# A nanobody against the Floricoccus penicillinase repressor

The target is the penicillinase repressor of Floricoccus: MQKINPKELEILDILWNKAVPMTSKDILEADSNLVMSTIQSTLKKLLKKELVVVDGITYSGTVLTRTYVPTLSQEEFVLNQYKGLDAKNLVSLLIANTDESNRKATISEIDKIVKEAKKSL

The starting nanobody, numbered sequentially along the chain: QVQLQESGGGLVQAGDSLRLSCAASGRTFSTNFMGWFRQAPGKEREFVAGIFRVVGTTHYADFVKGRFTISRDNVKNTVYLQMNSLKPEDTAVYYCAAIRRGPYSEYEEDYDYWGQGTQVTVSS

Modelled complex:
């Protein structure tokens, strides 16, 4: 289990929710309670932990700047952080917490995943 | 360890399309970027296209932009290269490759895992 401080998790949450490559300025704009110096020092820690990598370069105004992406999805991060998660309980909770309007589609997608997994047995 | 297996190569005529597949097996969580290189006879291996596993952003070499499209299926752990409007100059062995933890790169030495290659031949 890798130690993650609250600011690291806060920036990871922003990256997961936005689901696009983000600059430091994009992260600042996503959460006005963060300050740029904290974002930059936290990104440095996330890079060292290999939880974030540089995706590429883009313009921020007239200046070329780095974009960042997470190396793990939120779900992969959770699975790495917590050993002993019960697959049946987790799937049941995910289905139960899906909005009524989306539940049928979610169950259909899970069914496809289970059917595909059975081919590897 | 991650193992990569390409498929979909073959002989086609100029103007045709082909779709290459690269199936990944093993610890697929351990790669953040997968892509394609190609090597024509007597030439160095060159980057074609790549895609990040989590965010799904794509990168293309200038020569193939607009004609090739990279995509992925995370359930099957497979990356696809759709190649349209093929030219004889696209004739090469196409290799799937993956970066374990590093940033995007067009340099072959930055890739940790490689497939065996699949031949694409485009006749005029």
């Amino acid at each position: 289990m890798q130690k993650i401080n609250p600011k690291e998790l806060e920036i990871l949450d922003i990256l997961w929710n936005k689901a696009v490559p983000m600059t430091s300025k994009d992260i600042l704009e996503a959460d006005s309670n963060l300050v740029m110096s904290t974002i930059q020092s936290t990104l440095k820690k996330l890079l060292k932990k290999e939880l974030v990598v540089v995706d590429g370069i883009t313009y921020s105004g007239t200046v070329l700047t780095r974009t960042y992406v997470p190396t793990l999805s939120q779900e992969e991060f959770v699975l790495n952080q917590y050993k002993g998660l019960d697959a049946k309980n987790l799937v049941s909770l995910l289905i139960a917490n899906t909005d009524e309007s989306n539940r049928k589609a979610t169950i259909s997608e899970i069914d496809k995943i289970v059917k595909e997994a059975k081919k590897s047995l | 360890q991650v193992q990569l297996q390409e498929s979909g190569g073959g002989l086609v005529q100029a103007g045709d399309s082909l779709r290459l597949s690269c199936a990944a097996s093993g610890r697929t969580f351990s790669t953040n970027f997968m892509g394609w290189f190609r090597q024509a006879p007597g030439k160095e291996r060159e980057f074609v296209a790549g895609i990040f596993r989590v965010v799904g952003t794509t990168h293309y070499a200038d020569f193939v932009k607009g004609r090739f499209t990279i995509s992925r299926d995370n359930v099957k752990n497979t990356v696809y290269l759709q190649m349209n409007s093929l030219k004889p100059e696209d004739t090469a062995v196409y290799y799937c490759a993956a970066i374990r933890r590093g940033p995007y790169s067009e340099y072959e030495e930055d890739y940790d895992y490689w497939g065996q290659g699949t031949q694409v031949t485009v006749s005029s």

Structures and outcomes alike are computed, so every statement about binding comes from a predicted interface rather than a measurement.

## CDR2 and CDR3

With tyrosine in place of the binder's Val54 and tryptophan in place of its Arg101, the modelled interaction gets much weaker. Val54 ordinarily rests against target Thr71, Leu72 and Ser73, and Arg101 against target Glu50. The rings may be too bulky, but the mutant has no reliable pose to show which is responsible.

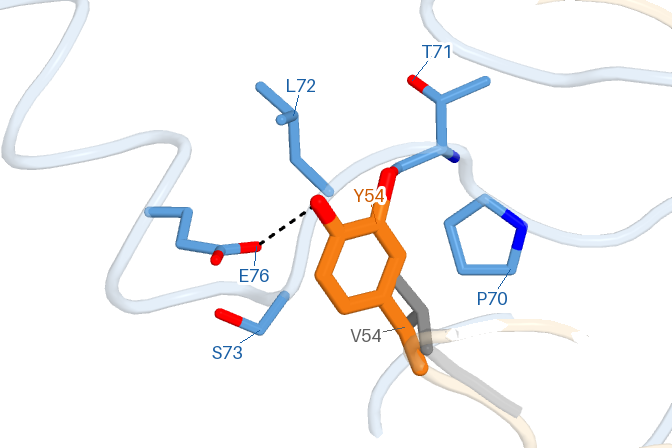
Tyrosine in place of binder Val54 near target Thr71, Leu72 and Ser73, with the old side chain gray, the new one orange and target residues blue. Each close-up shows one of several predicted models, with close polar atoms joined by dashes; a bond that most other predictions lack is treated as absent in the text.

Histidine in place of Thr57, together with valine in place of Pro103, is predicted to be deleterious. In the incumbent, still the starting design, Thr57 leans on target Pro21, while Pro103 grazes target Val53 and Val54. The mutant cannot be placed confidently, leaving the cause open.

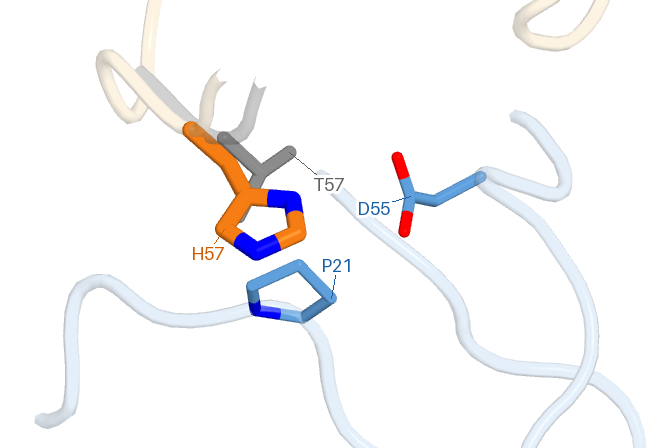
Histidine in place of binder Thr57, with target Pro21 and Asp55.

A mutant with arginine in place of both Phe52 and Tyr104 is predicted to bind much more tightly. Arg52 keeps the phenylalanine's packing on target Asp55 and Val69 and adds a salt bridge to Asp55. Where Tyr104 only brushed the target, Arg104 packs on that same aspartate, pairs with its charge and makes a backbone-to-backbone hydrogen bond with it. Positive charge around this acidic strand residue probably explains the gain. This mutant becomes the incumbent.

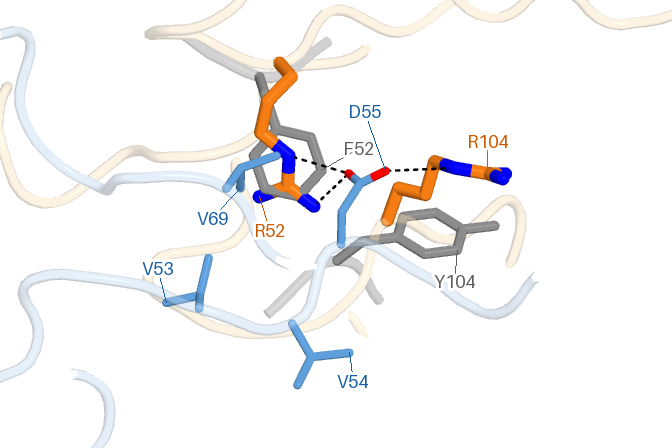
Arginines in place of binder Phe52 and Tyr104, with target Val53, Val54, Asp55 and Val69.

## CDR1

Arginine in place of Phe29 and threonine in place of Asn32 are together predicted to be beneficial. Phe29 lay against target Leu72 and Glu76; Arg29 keeps the Glu76 contact and hydrogen-bonds to target Asn80, so a long polar side chain seems to suit this helix. Thr32 sits on target Thr71, as the asparagine did, and binder Arg52 gains a hydrogen bond to the backbone of target Val54. The substitutions share the credit, and both carry forward.

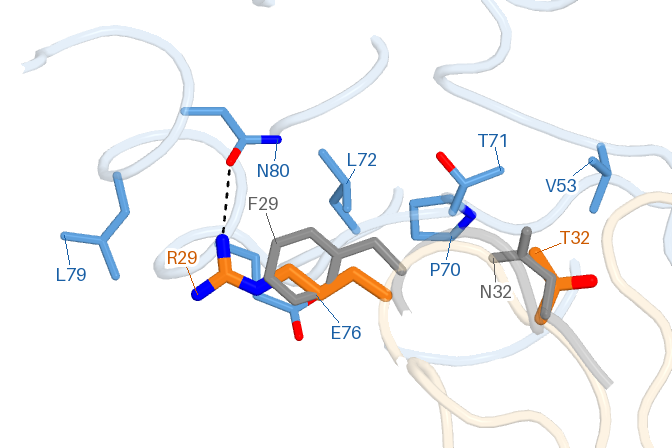
Arginine in place of binder Phe29 and threonine in place of Asn32, with target Thr71, Leu72, Glu76 and Asn80.

## Around target Thr71 and Pro21

The modelled interaction gets weaker with threonine in place of Arg53 and lysine in place of Arg100. Arg53 hydrogen-bonds to the backbone of target Thr71 and forms a salt bridge with target Glu76, whereas Arg100 hardly reaches target Glu50. Neither replacement holds a lasting contact. The short threonine is the likelier cause, since more is lost there.

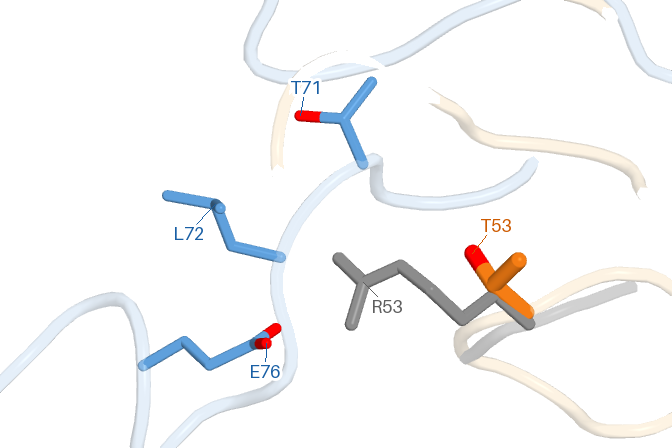
Threonine in place of binder Arg53, with target Thr71, Leu72 and Glu76.

Isoleucine in place of Thr57 with glutamate in place of Pro103 is predicted to be very harmful. The original residues pack on target Pro21 and Val54, respectively, and the mutant has no dependable pose. A negative charge near target Asp55 could be unfavorable, though neither substitution is isolated.

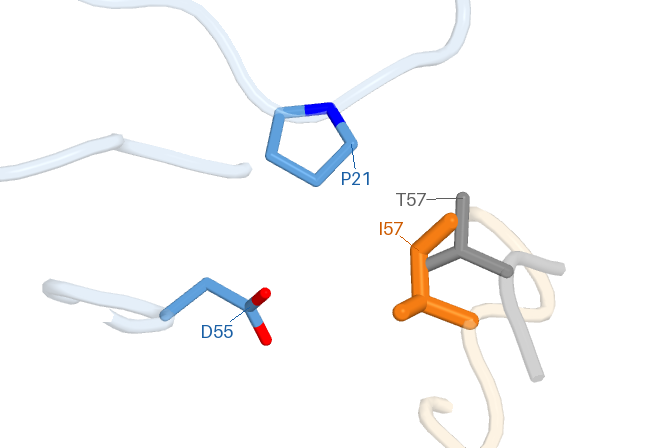
Isoleucine in place of binder Thr57, with target Pro21 and Asp55.

Combining histidine in place of Arg53 with serine in place of Arg100 is predicted to be neutral. His53 gives up the salt bridge and the bond to target Thr71 but hydrogen-bonds to target Glu76. Ser100 makes no stable contact, and several other contacts shift. Compared with threonine, histidine suggests that reaching Glu76 matters more than carrying a full charge. The incumbent stays.

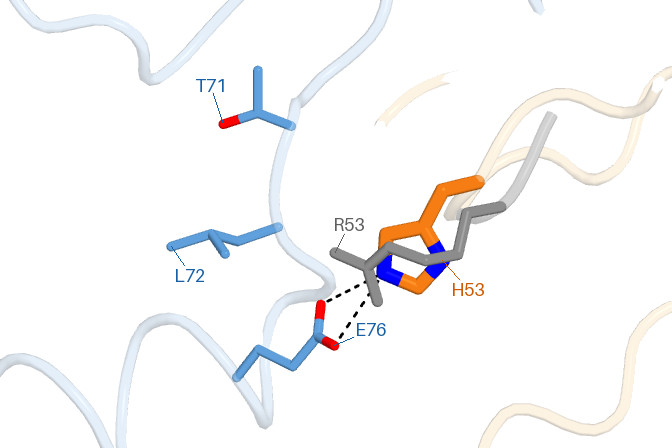
Histidine in place of binder Arg53, with target Thr71, Leu72 and Glu76.

## The strand around target Asp55 and its neighbors

Restoring phenylalanine in place of Arg52 and tyrosine in place of Arg104 gives a mutant predicted to bind far worse. Phe52 still packs on target Asp55 and Val69, but the salt bridges and backbone hydrogen bonds of both arginines disappear. A regained hydrogen bond from binder His59 to Asp55 apparently cannot compensate.

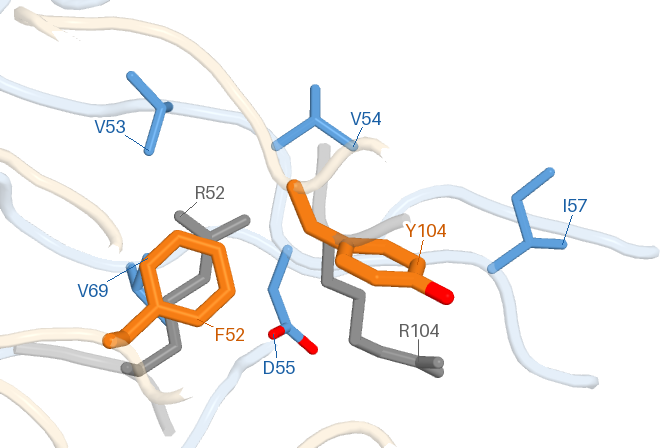
Phenylalanine in place of binder Arg52 and tyrosine in place of Arg104, with target Val54, Asp55 and Val69.

Tyrosine in place of Arg52, paired with leucine in place of Thr57, is predicted to be strongly deleterious. Leu57 preserves the packing on target Pro21. Tyr52 offers target Asp55 a hydrogen bond instead of a salt bridge, and CDR3 loses contacts along the strand, including Arg104's backbone bond.

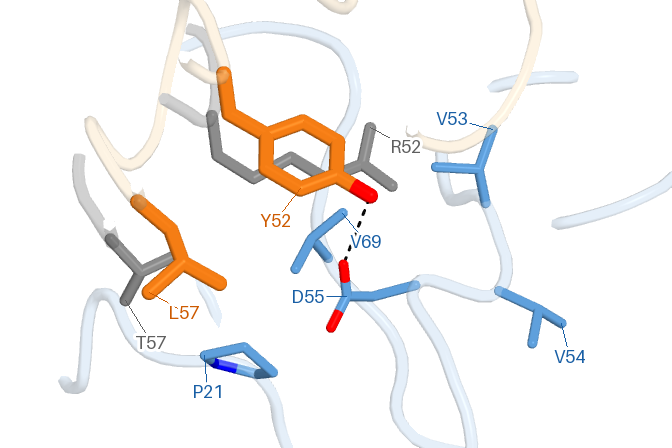
Tyrosine in place of binder Arg52 and leucine in place of Thr57, with target Pro21, Asp55 and Val69.

With phenylalanine in place of the binder's Val54 and tyrosine in place of Pro103, the nanobody is predicted to bind much more weakly. The valine fits against target Leu72 and Ser73, and the proline against the target's own Val54. No trustworthy pose emerges; crowding by either ring is plausible.

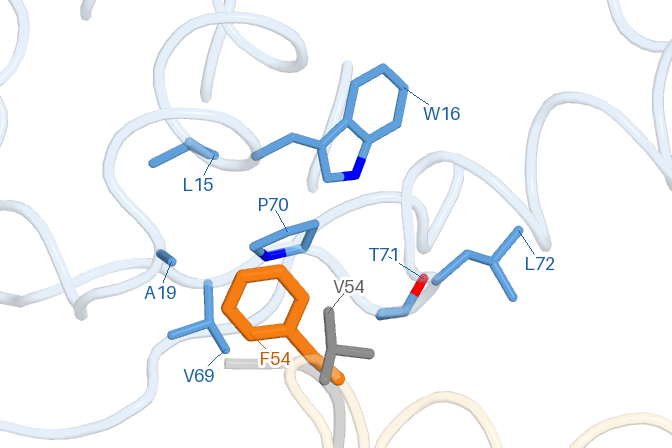
Phenylalanine in place of binder Val54, with target Pro70, Thr71 and Leu72.

Glutamate in place of Arg52 and aspartate in place of Pro103 are predicted to be very harmful together. They remove a salt-bridge partner of target Asp55 and the proline that packs on target Val54. Repulsion from Asp55 is a reasonable inference, although the mutant's pose is uncertain.

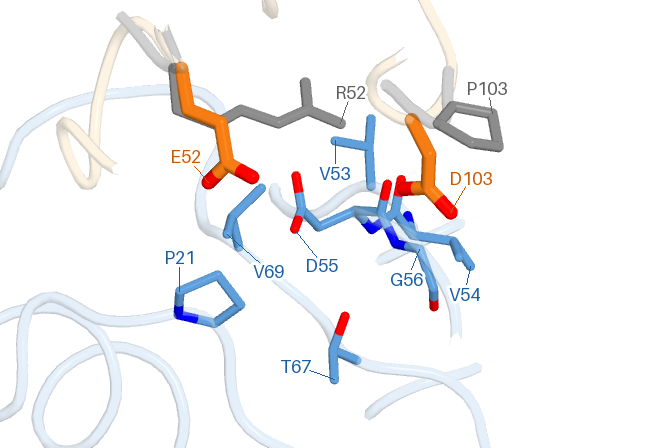
Glutamate in place of binder Arg52 and aspartate in place of Pro103, overlaid on the incumbent's pose near target Val54, Asp55 and Val69.

Given serine in place of Val55 and phenylalanine in place of Pro103, the modelled interaction gets far weaker. Binder Val55 covers target Ala19, Val69 and Pro70, a nonpolar patch that serine should suit poorly. Losing the compact proline against target Val54 may also matter, and no convincing pose separates these explanations.

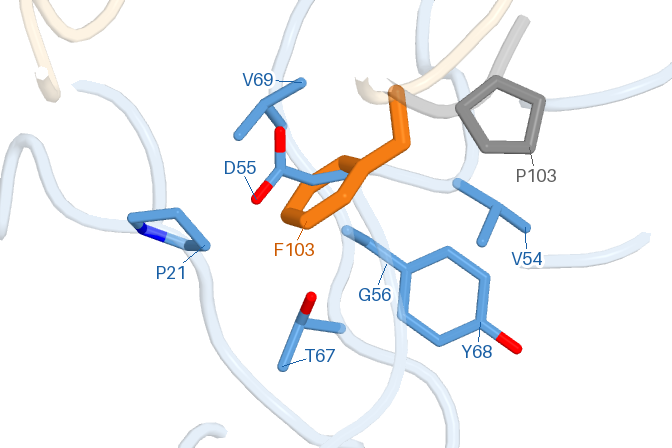
Phenylalanine in place of binder Pro103, overlaid on the incumbent's pose near target Val54, Asp55 and Gly56.

Tyrosine in place of Arg52, this time alone, is predicted to bind far worse. It packs on target Asp55 and Val69 and hydrogen-bonds to Asp55, but lacks the salt bridge and the bond to target Val54's backbone. Binder Arg29, Arg101 and Pro103 also lose contacts. Arg52 therefore matters in its own right, probably through its charge.

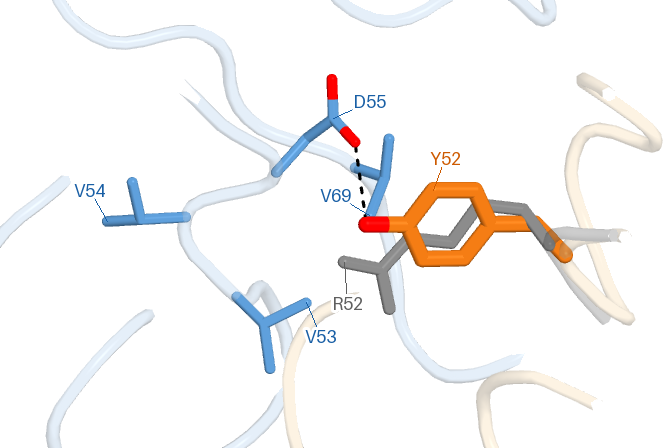
Tyrosine in place of binder Arg52, with target Val54, Asp55 and Val69.

## CDR3 beside target Val53

Arginine in place of Gly102 is predicted to be strongly deleterious. Like the glycine, it only skims target Val53 and Val54. Binder Arg101 loses its packing on Val53, while Thr32 picks up that residue and Arg29 gains a salt bridge to target Glu76. These exchanges do not explain so large a loss; the loop may need glycine's backbone freedom.

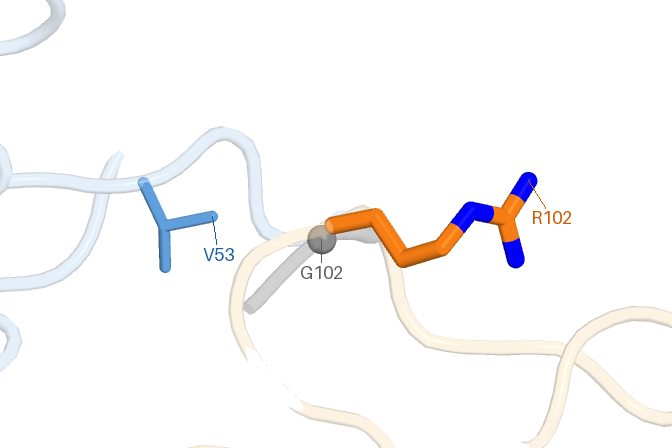
Arginine in place of binder Gly102, with target Val53.

With tyrosine in place of Arg101, the nanobody is predicted to bind better. The arginine packed on target Glu50 and Val53 and formed a salt bridge with Glu50. Tyrosine keeps the packing, extends it to target Thr71 and hydrogen-bonds to the backbones of target Leu47 and Val52. A ring with a polar tip seems to outweigh both the lost charge pair and Arg52's lost bond to target Val54. The substitution is retained.

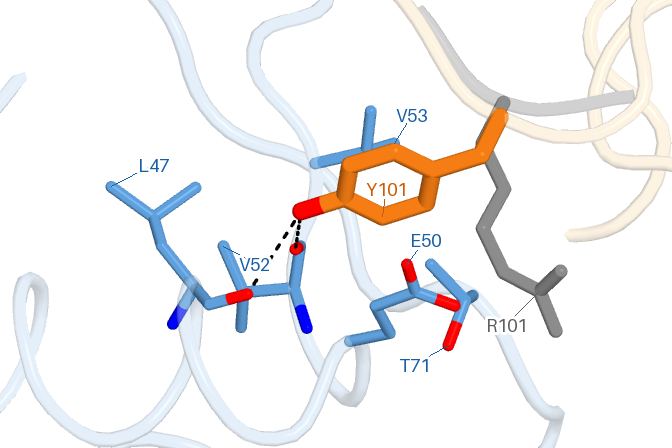
Tyrosine in place of binder Arg101, with target Leu47, Glu50, Val52, Val53 and Thr71.

## What this target wants

The best design overall carries Arg29, Thr32, Arg52, Tyr101 and Arg104, and is predicted to bind far better than the start: QVQLQESGGGLVQAGDSLRLSCAASGRTRSTTFMGWFRQAPGKEREFVAGIRRVVGTTHYADFVKGRFTISRDNVKNTVYLQMNSLKPEDTAVYYCAAIRYGPRSEYEEDYDYWGQGTQVTVSS

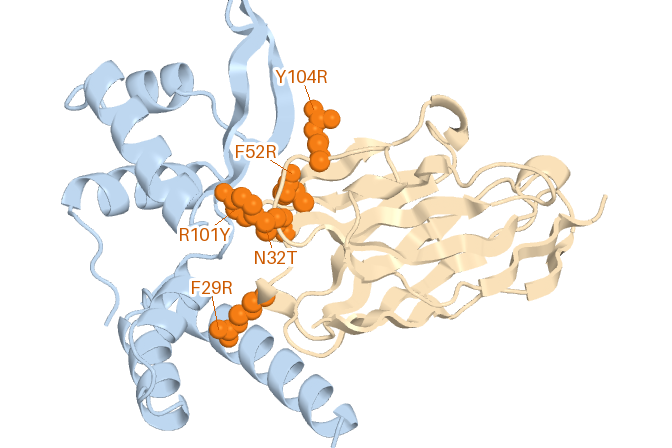
The final complex, with the target pale blue, the binder pale orange and side chains that differ from the start as orange spheres.

The predictions favor arginines at binder positions 52 and 104 around target Asp55, with direct evidence for 52. They favor tyrosine at 101, reaching the backbone of target Leu47 and Val52, and a hydrogen-bond donor at 53 long enough to meet target Glu76. Arg29 and Thr32 are favored as a pair, facing target Asn80 and Thr71.

The predictions also favor keeping Gly102 and the compact packing residues Val54, Val55, Thr57 and Pro103 in the binder, though the latter are changed only in combinations. They argue against aromatics at 52 and, less certainly, against bulky rings at 54 or 103, serine at 55 and acidic side chains near target Asp55.